Engineer: The target is the peptidase C39 domain of FapD, a probable functional amyloid protease from Pseudomonas fluorescens: QKTDFSCGAAALATILRQAYWLDVDEEHVIKGMLVNADQDLVRTQGFSMLDMKRYLESIGMRARGYKIGPDTLLTVKIPVVVLVEIRGYKHFVVMQRAEKDWVYIGDPVLGNKRLSRDDFLAGWNGIVFAV

The starting binder is a nanobody: QVQLVESGGALVQPGGSLRLSCAASGYTFSIFAMRWYRQAPGKEREWVAGIRAGDSSTKYEDSVKGRFTISRDDARNTVYLQMNSLKPEDTAVYYCAKPDYFGGRILEEYWGQGTQVTVSS

Structure prediction before any mutation:
């Protein structure tokens, strides 16, 4: 499923499996995030970055959000989770790298995609979430 | 707090066997890979064996391959090292370890206090 509610869990599961070989999938991450989340709020607004951080810490991982500017984005060398607003909805995706004209993102289901830098920046709140 | 407690070390004769255990707590053990290391007197700590979560696939340092077996019991949050055909050069303090991941890499590892294995004739 590709709802706003599940995209953060899919992004996390991708990083956890691919970068660290942890034995998790999207369902495991969703269930884990729901343990400490306000479930009524999740149903109406989706998971937050704080929900993701709490989950990661509960399983023994580190997590940290960084507020950075557009030029600093070019220096990010590691996969991070970012929140991008698309058509009024906030979506979590894995950002693989940023170049001068393009930002490359990973969709856990559909594979690698790219957004123009202008489209990415228009929907991005300036936060990268490192895991 | 991540805690790792090794046990089972002993004095044994060459050719003997031992089974080491490592009890883990403070994290979700079943989803992480685990490793065994050893440190002989006057030497640097060296990797011995690793086991992945999920499929429990294993890897071994060449000098112990075929003699040592790493295994895990996720229900008991425990990793084991079965050591057979022990040699004097296996004498060391043995440690289990959990990776501390961040930024796409291992920053450091969490370690137990270790358990002494001595192989002596």

How does it sit, numbering each chain sequentially?

Analyst: The structures and outcomes are all model predictions, so experiments might show something different. The nanobody mainly covers target loops. In CDR1, Thr28 pairs backbones with target Ile59, Ile31 does so with target Asp23, and Phe32 rests on target Leu22 and Met61.

In CDR3, Lys98 hydrogen-bonds to the backbone of target Gly60, while Asp100 and Glu108 form salt bridges with target Arg62. Tyr101 through Gly104 lie across a surface that includes target Tyr20, Met61 and Val131.

Engineer: With that as the parent, what does p.Tyr27Phe + p.Asp100Glu do?

Analyst: The predicted effect is strongly negative. Binder Tyr27 grazes target Ile59 and Gly60 in the parent, but the variant has no reliable pose. The longer glutamate may fit target Arg62 poorly, though this pair cannot separate the substitutions.

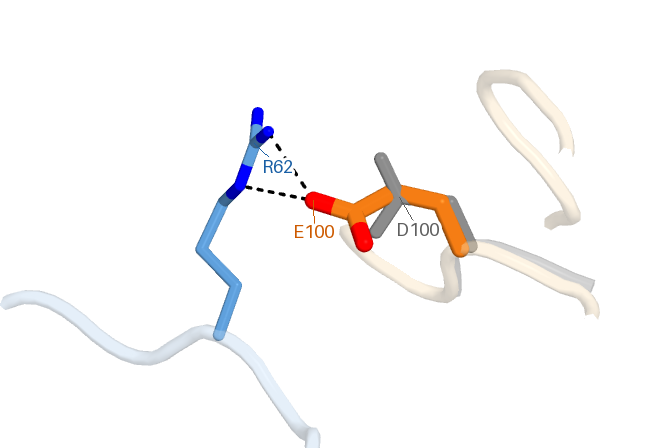
The p.Asp100Glu site beside target Arg62, with the old side chain gray, the new one orange and target residues blue. Here and below, any dashes link polar atoms that lie close in one sampled model; the text counts only contacts that most of the models share.

Engineer: And p.Tyr27Phe + p.Glu108Tyr?

Analyst: Its predicted effect is negative, again without a dependable pose. Neutral tyrosine cannot replace the salt bridge from binder Glu108 to target Arg62, which may contribute.

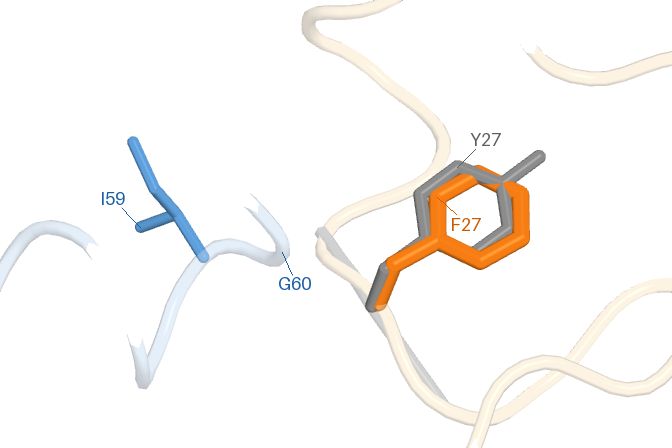
The p.Tyr27Phe site with target Ile59 and Gly60.

Engineer: What about p.Gly54Pro in CDR2?

Analyst: The predicted effect is positive, and this variant becomes the parent. Glycine only brushes target Asp23, whereas proline sits against it. Binder Ile31 loses its hydrogen bond and packing with that aspartate, and binder Tyr101 leaves target Leu22. In this parent, the new contact or a stiffer loop may outweigh those losses.

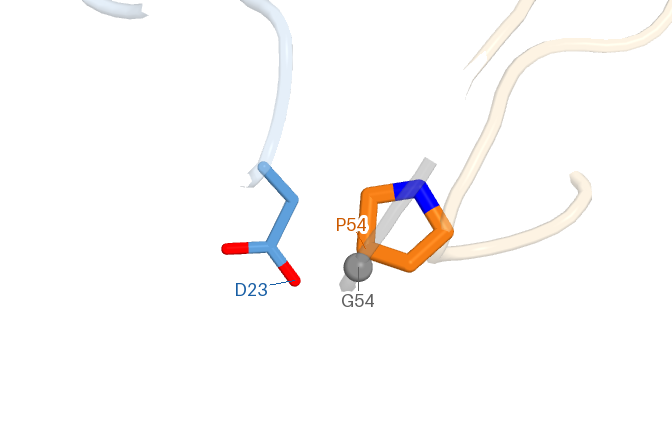
The p.Gly54Pro site beside target Asp23.

Engineer: How does p.Phe102Trp + p.Gly104Glu fare in CDR3?

Analyst: It has a strongly negative predicted effect. Phe102 normally nestles against target Arg62, Ala63, Ala130 and Val131, and the Gly104 backbone bonds to target Tyr20. The variant docks differently, with tryptophan against target Thr14, Gly106, Gly111 and Asn112, and glutamate near the like-charged target Glu26. The original site may not accommodate the added bulk or charge.

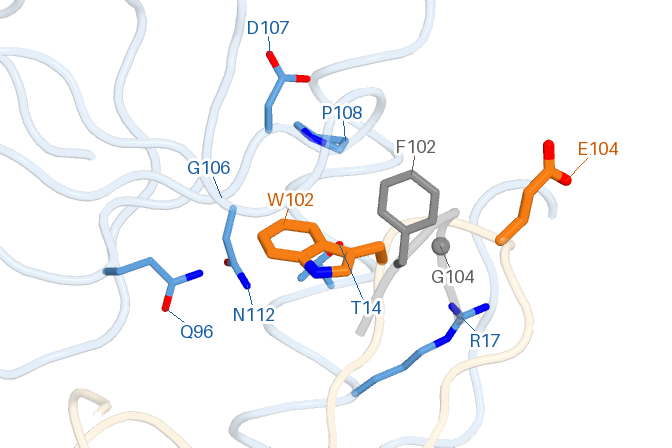
The p.Phe102Trp + p.Gly104Glu sites near target Thr14, Gly106 and Asn112, with the old binder overlaid on the new pose.

Engineer: What happens with p.Thr28Pro in CDR1?

Analyst: The predicted effect is strongly negative. Threonine touches target Ile59 and bonds to its backbone, while the proline variant cannot be placed with confidence. Proline lacks an amide hydrogen and restricts the backbone, so it plausibly disrupts that pairing.

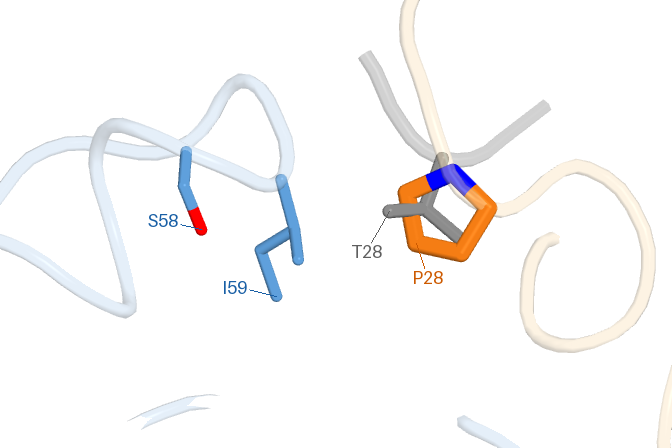
The p.Thr28Pro site with target Ser58 and Ile59.

Engineer: And p.Thr28Met + p.Ala33Pro, both in CDR1?

Analyst: Together they have a positive predicted effect, and both carry forward. Met28 keeps the packing and backbone bond with target Ile59 and also reaches target His28. Binder position 33 makes no lasting contact either way, while binder Ile31 and Tyr101 gain contact with target Leu22. Methionine's reach or proline's rigidity could help, but neither is isolated.

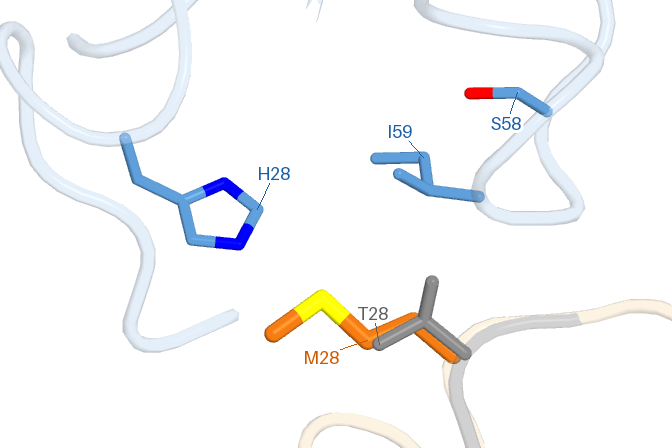
The p.Thr28Met site with target His28, Ser58 and Ile59.

Engineer: What does p.Tyr27Arg do next door?

Analyst: Its predicted effect is strongly negative. Tyrosine skims target Ser58 through Gly60; arginine meets target Val35 and pairs backbones with Ser58. Despite other new contacts, binder Met28 loses its bond to target Ile59, and binder Ile31 and Phe32 lose some packing. Arginine seems to pull CDR1 out of register.

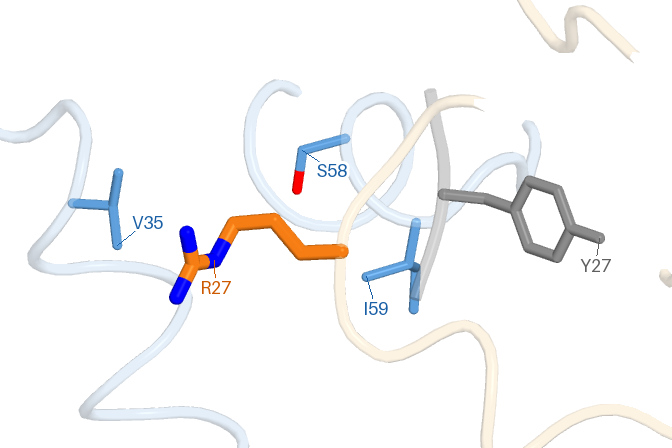
The p.Tyr27Arg site near target Val35, Ser58 and Ile59, with the old binder overlaid on the new pose.

Engineer: How about p.Phe102Tyr?

Analyst: Here the predicted effect is negative. The ring still lies against target Arg62, Ala130 and Val131 and adds a hydrogen bond to target Tyr66, while binder Leu107 gains contact with Arg62. Those contacts do not explain the decline, though burying a hydroxyl may cost more than its bond returns.

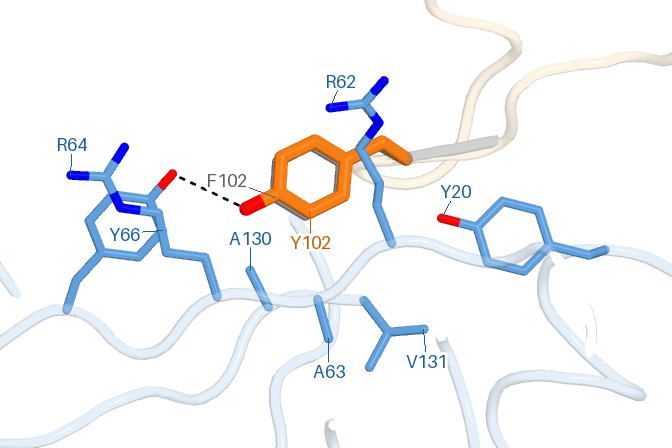
The p.Phe102Tyr site with target Arg62, Tyr66, Ala130 and Val131.

Engineer: And its neighbor, p.Tyr101Gln?

Analyst: That has a strongly negative predicted effect. Tyrosine spans target Tyr20, Leu22 and Met61, but glutamine retains only Tyr20. This largely hydrophobic patch probably suits a broad ring better than a flexible polar chain.

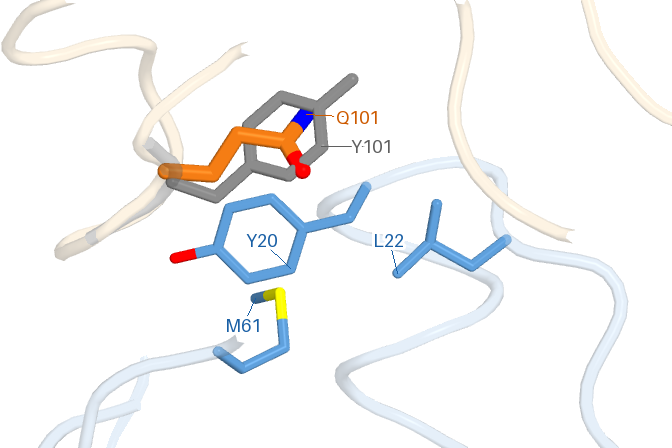
The p.Tyr101Gln site with target Tyr20, Leu22 and Met61.

Engineer: What does p.Tyr27Phe do alone?

Analyst: The predicted effect is neutral, so the parent keeps tyrosine. Both rings lightly touch target Ser58 through Gly60, suggesting the hydroxyl is dispensable. That points to the binder's Asp100 and Glu108 substitutions as the likelier problems in the earlier pairs, although the parent has since changed.

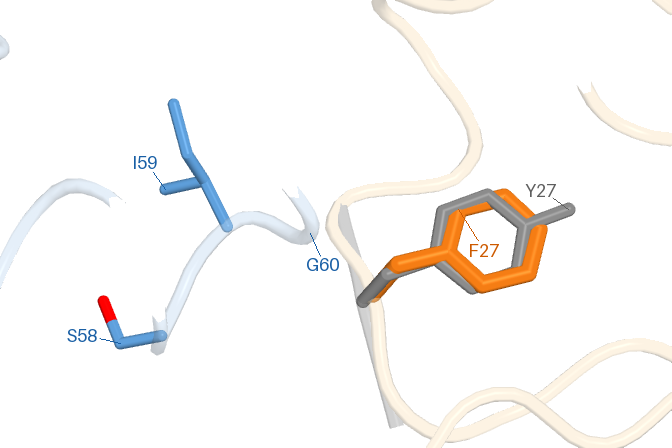
The p.Tyr27Phe site with target Ser58, Ile59 and Gly60.

Engineer: What about p.Glu109Phe in CDR3?

Analyst: The predicted effect is positive, making this the new parent. Neither residue holds a steady contact with the target, and binder Tyr101 loses target Leu22, so the contacts leave the gain unexplained. An influence on loop shape or charge is possible.

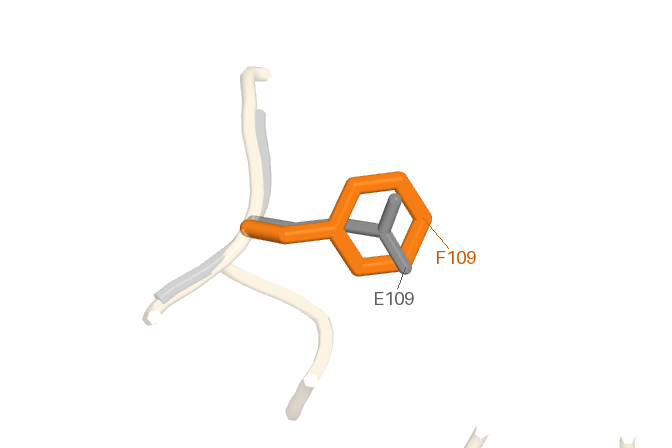
The p.Glu109Phe site, with no target residue close enough to draw.

Engineer: And going back with p.Pro54Gly?

Analyst: Its predicted effect is about neutral, and proline stays. Contact with target Asp23 disappears while binder Tyr101 regains target Leu22. Proline's earlier advantage apparently depends on the surrounding sequence.

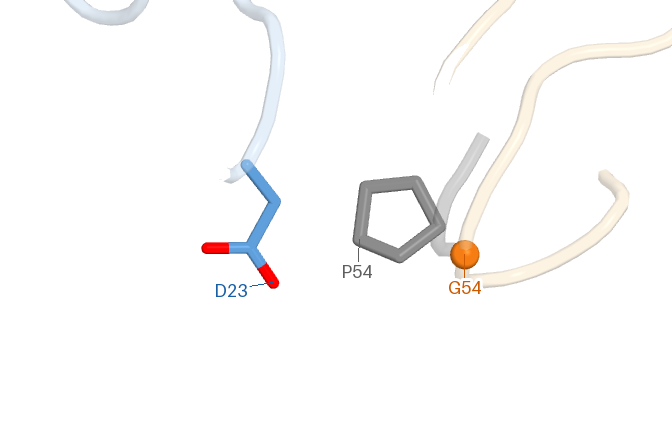
The p.Pro54Gly site beside target Asp23.

Engineer: How does p.Tyr27Lys compare with the parent?

Analyst: The predicted effect is strongly negative. Tyrosine's light touch gives way to a backbone bond with target Ser58, and binder Met28 loses its bond to target Ile59. Binder Phe32 leaves target Gly60, and binder Lys98 switches its hydrogen bond from Gly60 to Ile59. As with arginine, a long cationic chain appears to displace a loop that an aromatic ring supports.

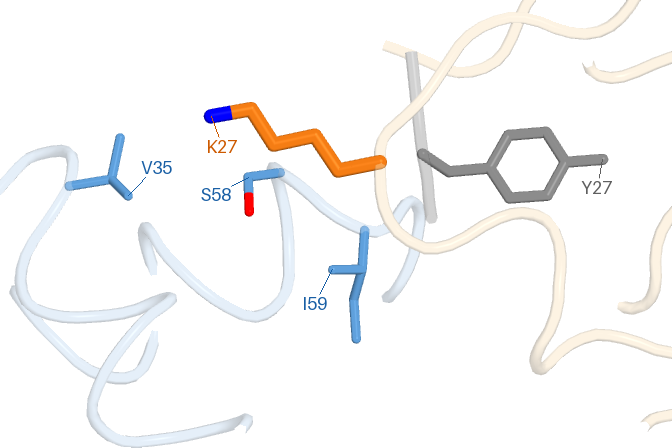
The p.Tyr27Lys site near target Val35, Ser58 and Ile59, with the old binder overlaid on the new pose.

Engineer: What comes of p.Ala53Gly in CDR2?

Analyst: A neutral predicted effect, leaving the parent unchanged. Alanine's glancing contact with target Trp21 is lost, so its methyl group probably contributes little.

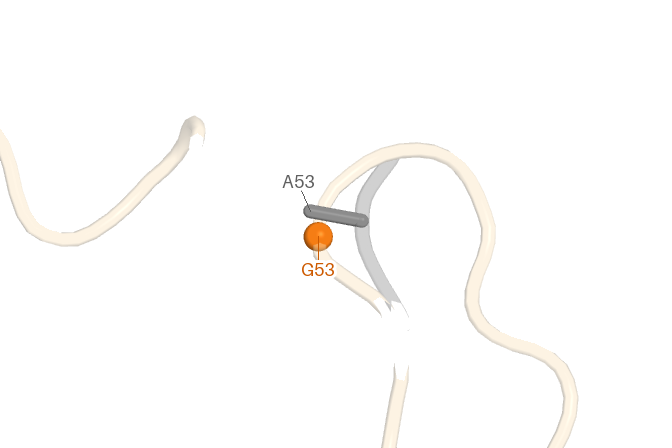
The p.Ala53Gly site, with no target residue near enough to show.

Engineer: And p.Phe102Leu + p.Arg105Tyr in CDR3?

Analyst: The pair's predicted effect is strongly negative, and no trustworthy pose emerges. In the parent, Phe102 covers the patch around target Ala130, while Arg105 only grazes target Tyr20. Leucine may fill that patch poorly, but either substitution could be responsible.

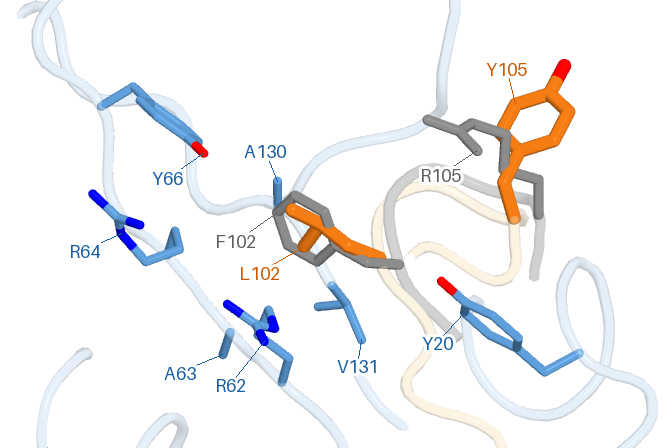
The p.Phe102Leu + p.Arg105Tyr sites with target Tyr20, Arg62, Ala130 and Val131.

Engineer: What about p.Tyr101Ile + p.Gly103Trp?

Analyst: The predicted effect is strongly negative, with the binder's placement uncertain. The parent's Tyr101 rests on target Tyr20 and Met61, and its Gly103 backbone bonds to target Tyr20 and Val131. Tryptophan may crowd that close approach and isoleucine may cover less surface, but their shares are unknown.

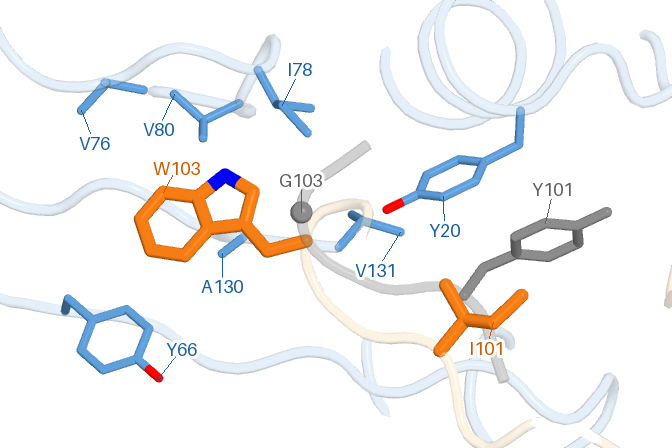
The p.Tyr101Ile + p.Gly103Trp sites with target Tyr20, Tyr66, Ile78 and Val131.

Engineer: Which design is best overall?

Analyst: The one carrying p.Thr28Met + p.Ala33Pro + p.Gly54Pro + p.Glu109Phe: QVQLVESGGALVQPGGSLRLSCAASGYMFSIFPMRWYRQAPGKEREWVAGIRAPDSSTKYEDSVKGRFTISRDDARNTVYLQMNSLKPEDTAVYYCAKPDYFGGRILEFYWGQGTQVTVSS

Against the start, their combined predicted effect is strongly positive, and the interface is modelled with confidence.

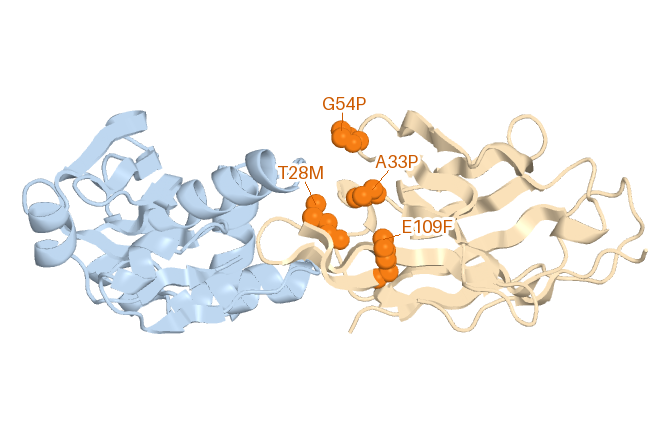
The whole final complex, with the target pale blue, the binder pale orange and side chains that differ from the start as orange spheres.

Engineer: So what does this target want from a binder?

Analyst: In CDR3, the predictions favor tyrosine at 101 against target Tyr20 and Met61, and phenylalanine at 102 against target Arg62, Ala63, Ala130 and Val131. They also support keeping glycines at 103 and 104 for close backbone bonds, and Asp100 and Glu108, the starting partners of target Arg62, though that evidence comes from paired substitutions.

In CDR1, they favor an aromatic ring at 27, backbone pairing between 28 and target Ile59, and Met28 together with Pro33. Hydrophobic Ile31 and Phe32 cover target Leu22. Elsewhere, binder Phe109 seems to help indirectly, and Pro54 only in some backgrounds.

They disfavor arginine or lysine at binder position 27, proline at 28, glutamine at 101 and even an added hydroxyl at 102.